Substitutions in an antibody Fv directed at the copper chaperone CopZ

The target was CopZ from Picrophilus oshimae, or possibly one domain of it: MTKMKVTLKVYGMTCDDCVLHVKKGLEQVGKNVKVSIDGNASLEIDDSIDPYKIPSLEVFSGRYKAQVREIKDE

The starting heavy-chain and light-chain variable domains were: VH: QVQLKESGPGLVAPSQSLSITCTVSGFSLTDLHVHWVRQPPGKGLEWLGIIYGLGVTRYDSALMSRLSISKDNSKSQVFLKMNSLQSTDTAMYYCASGFVDGFYSPDYWGQGTLVTVSA VL: DVLMTQTPLSLPVSLGDQASISCRSSQILLNVFGYDPLEWYLQKPGQSPKLLIYKASDRASGVPDRFSGSGSGTDFTLKISGVEAEDLGVYYCFQSNPRSSTFGGGTQLEIK

The site comprised a loop on the target from Asp47 to Asp50, a helical stretch containing Pro51, Tyr52 and Lys53, and strand residues including Met4, Asp46, Ile71 and Asp73. It thus offered both nonpolar surface and acidic side chains.

Every structure, and every verdict on whether binding rose, fell or held, came from computation rather than measurement. Each design was built on and compared with the baseline, the best sequence up to that point. Residues are numbered sequentially along each chain, not by an antibody numbering scheme.

Design 1. Heavy-chain p.Val100Phe with light-chain p.Arg99Asn sent computed binding sharply down. Val100 had rested against target Tyr52, while Arg99 had formed a salt bridge and a backbone hydrogen bond with target Asp47 and touched Met1 and Ser48. Asparagine lacks the charge for that bridge, and phenylalanine may have crowded the tyrosine. The variant could not be placed reliably on the target, and either substitution could have been responsible.

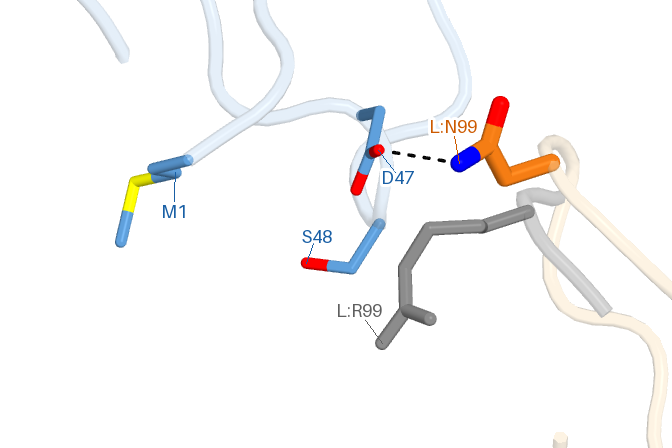
Light-chain p.Arg99Asn near target Met1, Asp47 and Ser48, with the old side chain gray, the new one orange and target residues blue. The close-ups each come from a single predicted structure, whose polar contacts are dashed; the text goes by what most predictions agree on, which may be fewer bonds.

Design 2. With heavy-chain p.Gly53Ser and light-chain p.Phe33Val, the Fv was much less likely to bind, by the model. The ring of Phe33 had covered target Val29, Ile49, Lys53 and Leu57, a span that valine is probably too small to fill. Gly53 had only grazed target Tyr52, although serine could have strained its loop. No dependable complex emerged to help separate these effects.

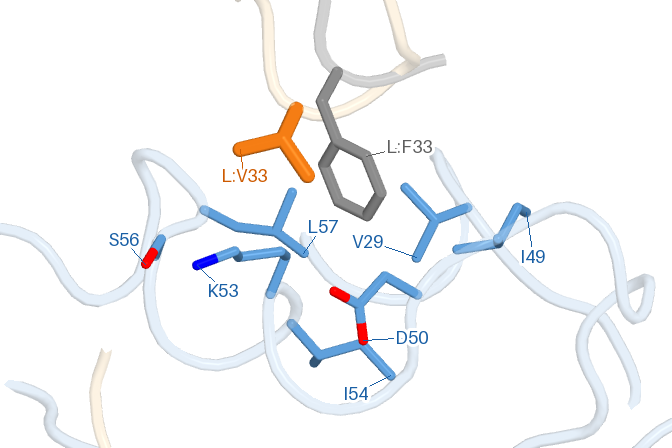
Light-chain p.Phe33Val amid target residues including Val29, Ile49, Lys53 and Leu57.

Design 3. Heavy-chain p.Leu54Ile and p.Arg58Lys together scored far below the baseline. Leu54 had hydrogen-bonded through its backbone to target Tyr52 and packed against that residue, Val68, Glu70 and Ile71. Arg58 had formed a salt bridge with target Asp73. Both substitutions preserved chemical class, yet the binding position became uncertain. Shape may have mattered, since isoleucine branches closer to the backbone and lysine lacks arginine's broad, flat tip.

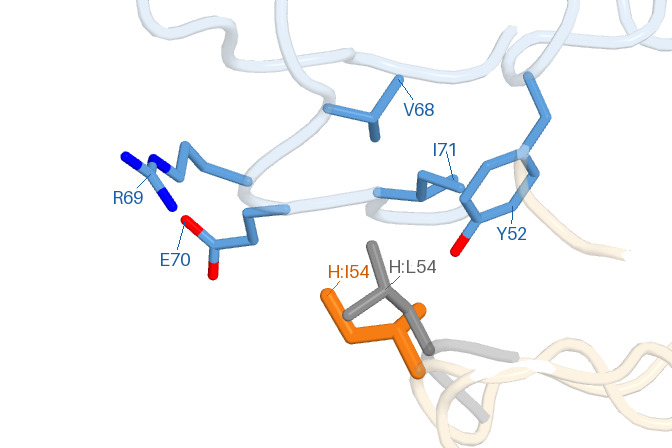
Heavy-chain p.Leu54Ile beside target Tyr52 and Val68 to Ile71.

Design 4. Light-chain p.Pro98Asn alone caused a large fall in computed binding. Pro98 had lain against target Ser48, Ile49 and Asp50, and without it the model found no convincing arrangement. Proline restricts the backbone and presents a nonpolar ring, so the flexible, polar asparagine may have sacrificed both the contact and the loop shape that positioned neighboring Arg99.

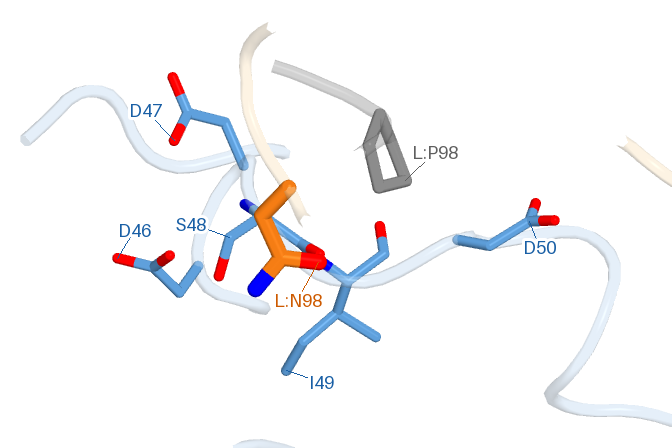
Light-chain p.Pro98Asn, laid onto the earlier design's pose, beside target Asp46 to Asp50.

Design 5. Heavy-chain p.Arg58Pro left the Fv far less likely to bind, by the model. Proline could not replace the salt bridge from Arg58 to target Asp73, and it also removed a backbone hydrogen-bond donor. With no trustworthy complex to inspect, lost charge could not be distinguished from local distortion.

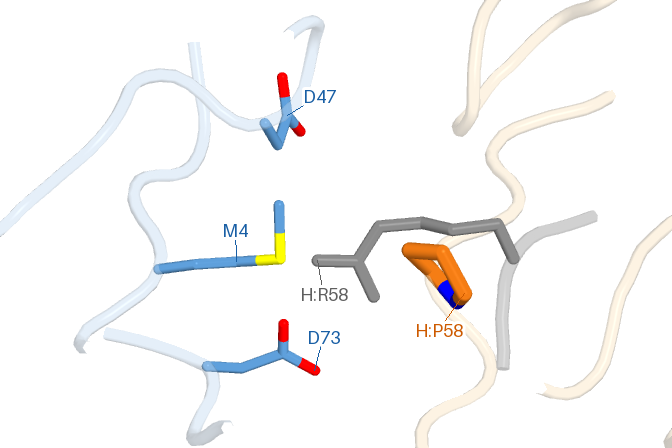
Heavy-chain p.Arg58Pro, laid onto the earlier design's pose, with target Met4, Asp47 and Asp73.

Design 6. When heavy-chain p.Leu54Gly was combined with light-chain p.Tyr35Arg, computed binding dropped steeply. Glycine removed the side chain that had fitted between target Tyr52 and Ile71. Tyr35 had made only glancing contact with target Lys53, but arginine there could have repelled the lysine. Both explanations remained conjecture, as the docking was unreliable.

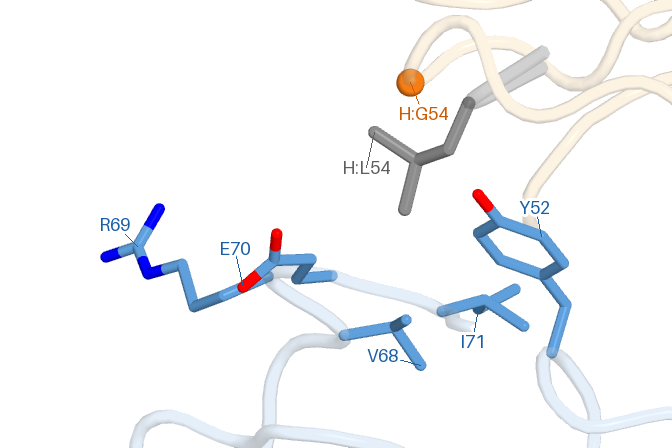
Heavy-chain p.Leu54Gly next to target Tyr52, Val68, Glu70 and Ile71.

Design 7. The heavy-chain pair p.Val100Asp and p.Gly102Arg scored far below the baseline. Val100 had supplied nonpolar contact to target Tyr52, and the backbone of Gly102 had hydrogen-bonded to target Lys53. The variant's placement was unresolved. Burying aspartate against an aromatic ring and bringing arginine toward a lysine were both plausible costs.

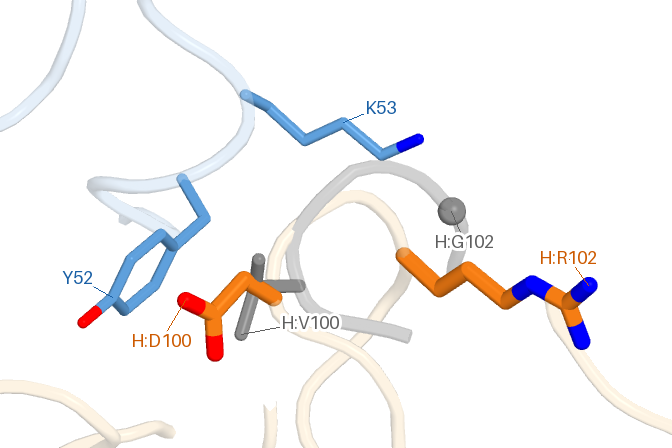
Heavy-chain p.Val100Asp and p.Gly102Arg with target Tyr52 and Lys53.

Design 8. Heavy-chain p.Tyr52His with light-chain p.Phe33Ile made binding much less likely, by the model. Heavy-chain Tyr52 had packed against the target's own Tyr52, and histidine offered a smaller, more polar ring. Isoleucine kept light-chain position 33 hydrophobic but gave up the flat face that had reached from target Val29 to Leu57. No credible complex was obtained, and as in design 2, the loss of Phe33 was not tested alone.

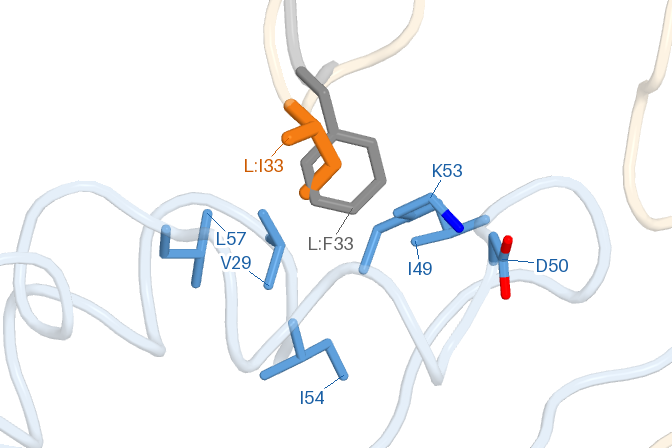
Light-chain p.Phe33Ile near target Val29, Ile49, Lys53 and Leu57.

Design 9. Heavy-chain p.Tyr52Phe and light-chain p.Asn97Ser left computed binding essentially unchanged. Phenylalanine kept the contact with target Tyr52 and also touched Pro51, while serine retained little of Asn97's packing against target Ser48. Unless the effects canceled, neither the tyrosine hydroxyl nor the asparagine contact contributed much. The starting sequence remained the baseline.

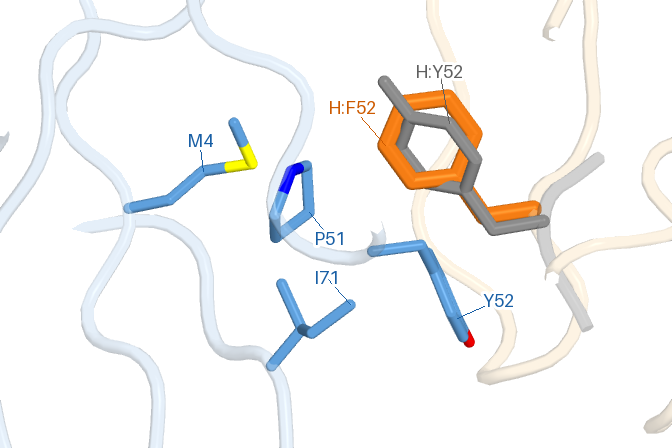
Heavy-chain p.Tyr52Phe with target Met4, Pro51, Tyr52 and Ile71.

Design 10. With heavy-chain p.Gly98Ala and p.Gly102Met, computed binding went up greatly, and both were carried into a new baseline. The contacts did not explain the gain. Position 98 had no persistent contact with the target before or after, and Met102 simply kept the backbone hydrogen bond to target Lys53. Light-chain Lys55 even came close to that like-charged residue. Replacing two glycines may have steadied the third heavy-chain binding loop, but neither substitution could be credited separately.

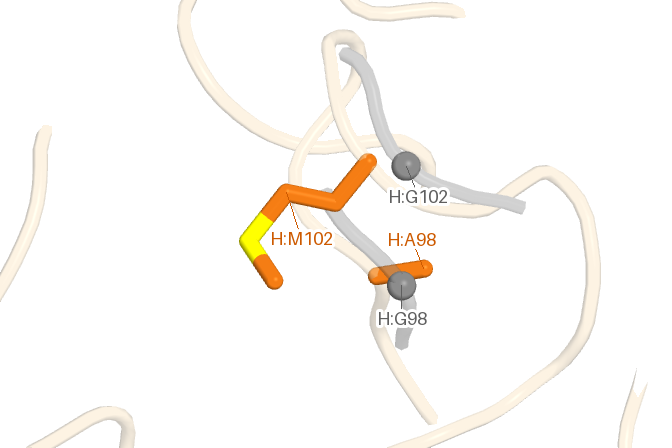
Heavy-chain p.Gly102Met and p.Gly98Ala, with no target residue close enough to be drawn.

Design 11. Heavy-chain p.Leu54Tyr scored far below the new baseline. The tyrosine still touched target Tyr52 and Ile71 and reached Met4 and Pro51, but it lost leucine's backbone hydrogen bond and its contacts with Val68 and Glu70. Heavy-chain Tyr52 also lost a contact it had by then made with target Pro51. A new salt bridge from heavy-chain Arg58 to target Asp47 did not compensate. Taken with the isoleucine and glycine variants, this suggested that position 54 depended on leucine's particular shape.

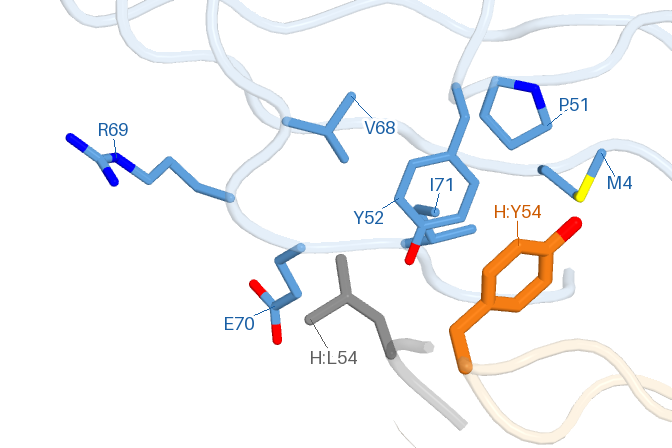
Heavy-chain p.Leu54Tyr among target Met4, Pro51, Tyr52 and Val68 to Ile71.

Design 12. Light-chain p.Pro98Leu and p.Arg99Tyr brought computed binding sharply down. In the baseline, Pro98 lay along target Ser48 to Asp50, and Arg99 formed salt bridges with both Asp46 and Asp47. The variant had no well-defined position on the target. Echoing designs 1 and 4, it suggested that this acidic loop suited a rigid turn bearing a positive charge better than it suited uncharged bulk.

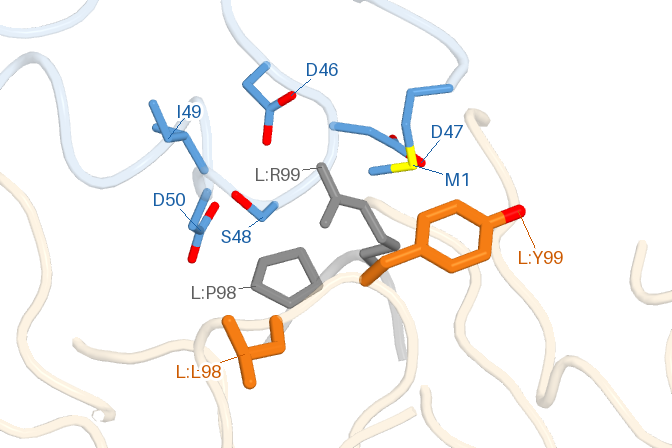
Light-chain p.Arg99Tyr and p.Pro98Leu with target Met1 and Asp46 to Asp50.

Design 13. Heavy-chain p.Tyr52Trp made the Fv more likely to bind, by the model, and entered the baseline. Tyrosine had touched target Pro51 and Tyr52; tryptophan kept both and extended to Met4 and Ile71. Because this substitution stood alone, the gain was its own, probably arising from the larger ring's coverage of nonpolar surface. That reading fitted the neutral result of the pair containing phenylalanine and the poor result of the pair containing histidine.

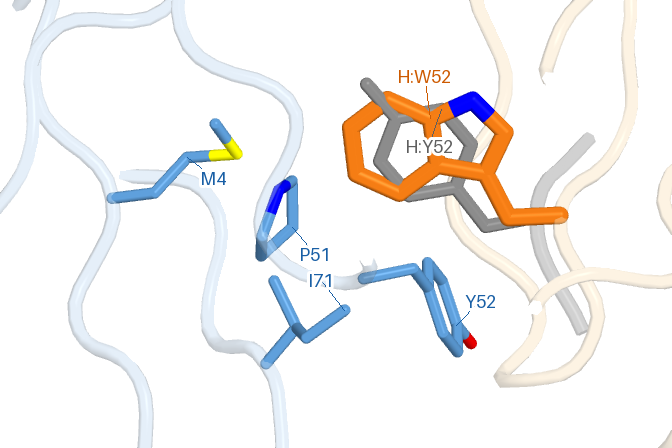
Heavy-chain p.Tyr52Trp against target Met4, Pro51, Tyr52 and Ile71.

Design 14. Heavy-chain p.Val56Ile with p.Pro106Leu scored above the baseline, and both were retained. Isoleucine, like valine, packed against target Ile71, perhaps more fully with its extra carbon. Position 106 made no lasting target contact in either form. Elsewhere, heavy-chain Phe103 gained contact with target Lys53, and light-chain Phe33 with target Asp50. Leucine may have let the heavy-chain loop settle differently, but the two contributions were not separated.

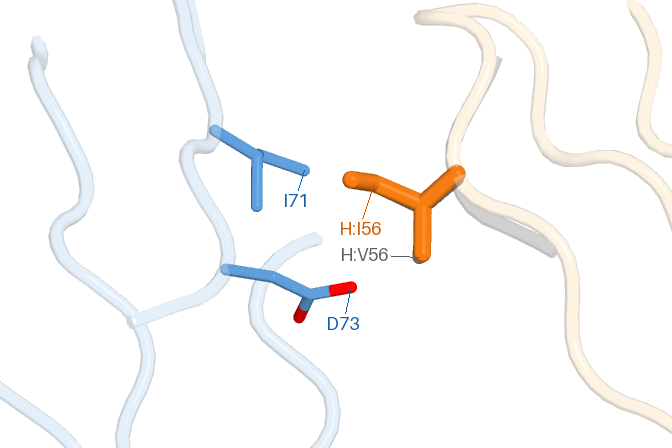
Heavy-chain p.Val56Ile near target Ile71 and Asp73.

Design 15. After heavy-chain p.His33Tyr and p.Arg58Lys, computed binding went down by a wide margin. Tyr33 kept histidine's packing against target Tyr52 and added a hydrogen bond to Asp50, while Lys58 preserved the salt bridge to Asp73. Heavy-chain Val100 gained a backbone hydrogen bond to target Lys53, and light-chain Phe33 lost its contact with Asp50. These changes hardly accounted for so large a decline. The lysine had also appeared in design 3, making it a suspect, though it was never tested alone.

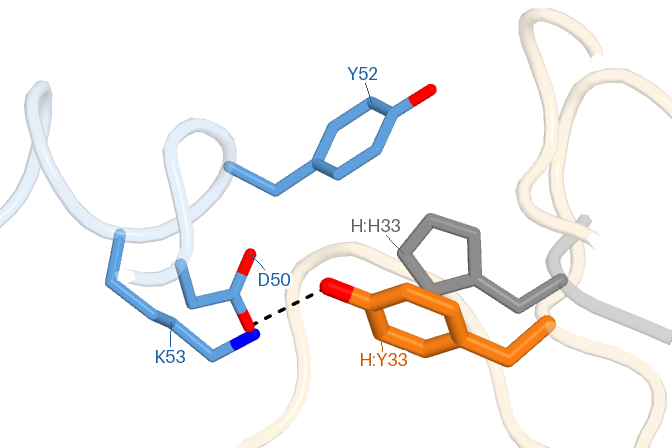
Heavy-chain p.His33Tyr with target Asp50, Tyr52 and Lys53.

Design 14 was therefore the best overall, with a confidently modelled interface and computed binding far above that of the start. It carried heavy-chain p.Tyr52Trp, p.Val56Ile, p.Gly98Ala, p.Gly102Met and p.Pro106Leu, with the light chain unchanged.

Its sequence was: VH: QVQLKESGPGLVAPSQSLSITCTVSGFSLTDLHVHWVRQPPGKGLEWLGIIWGLGITRYDSALMSRLSISKDNSKSQVFLKMNSLQSTDTAMYYCASAFVDMFYSLDYWGQGTLVTVSA VL: DVLMTQTPLSLPVSLGDQASISCRSSQILLNVFGYDPLEWYLQKPGQSPKLLIYKASDRASGVPDRFSGSGSGTDFTLKISGVEAEDLGVYYCFQSNPRSSTFGGGTQLEIK

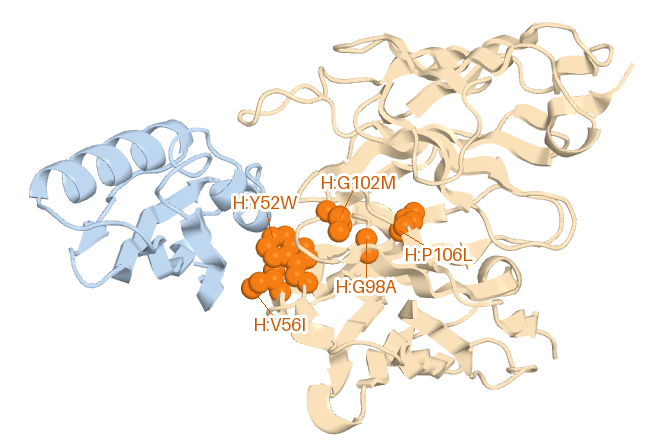
The final complex, with the target pale blue, the binder pale orange and side chains that differ from the start as orange spheres.

For this target, the predictions favored nonpolar packing around Tyr52 and Ile71, flanked by positive charges facing the aspartates. On the heavy chain, that meant a large aromatic ring at position 52, leucine at 54, isoleucine at 56 and arginine at 58 opposite target Asp73, with His33 and Val100 kept against target Tyr52. Heavy-chain Ala98, Met102 and Leu106 were favored within their pairs, possibly through loop shape, with the backbone at 102 bonded to target Lys53. On the light chain, the preferred residues were Phe33 over target Ile49 and Leu57, Pro98 against the acidic loop and Arg99 facing Asp46 and Asp47.

The clearest substitutions to avoid, each computed to be harmful on its own, were tyrosine at heavy-chain 54, proline at heavy-chain 58 and asparagine at light-chain 98. Paired substitutions also argued, less directly, against shrinking light-chain Phe33, removing the charge of light-chain Arg99, exchanging heavy-chain Arg58 for lysine, or introducing charges at heavy-chain 100 and 102.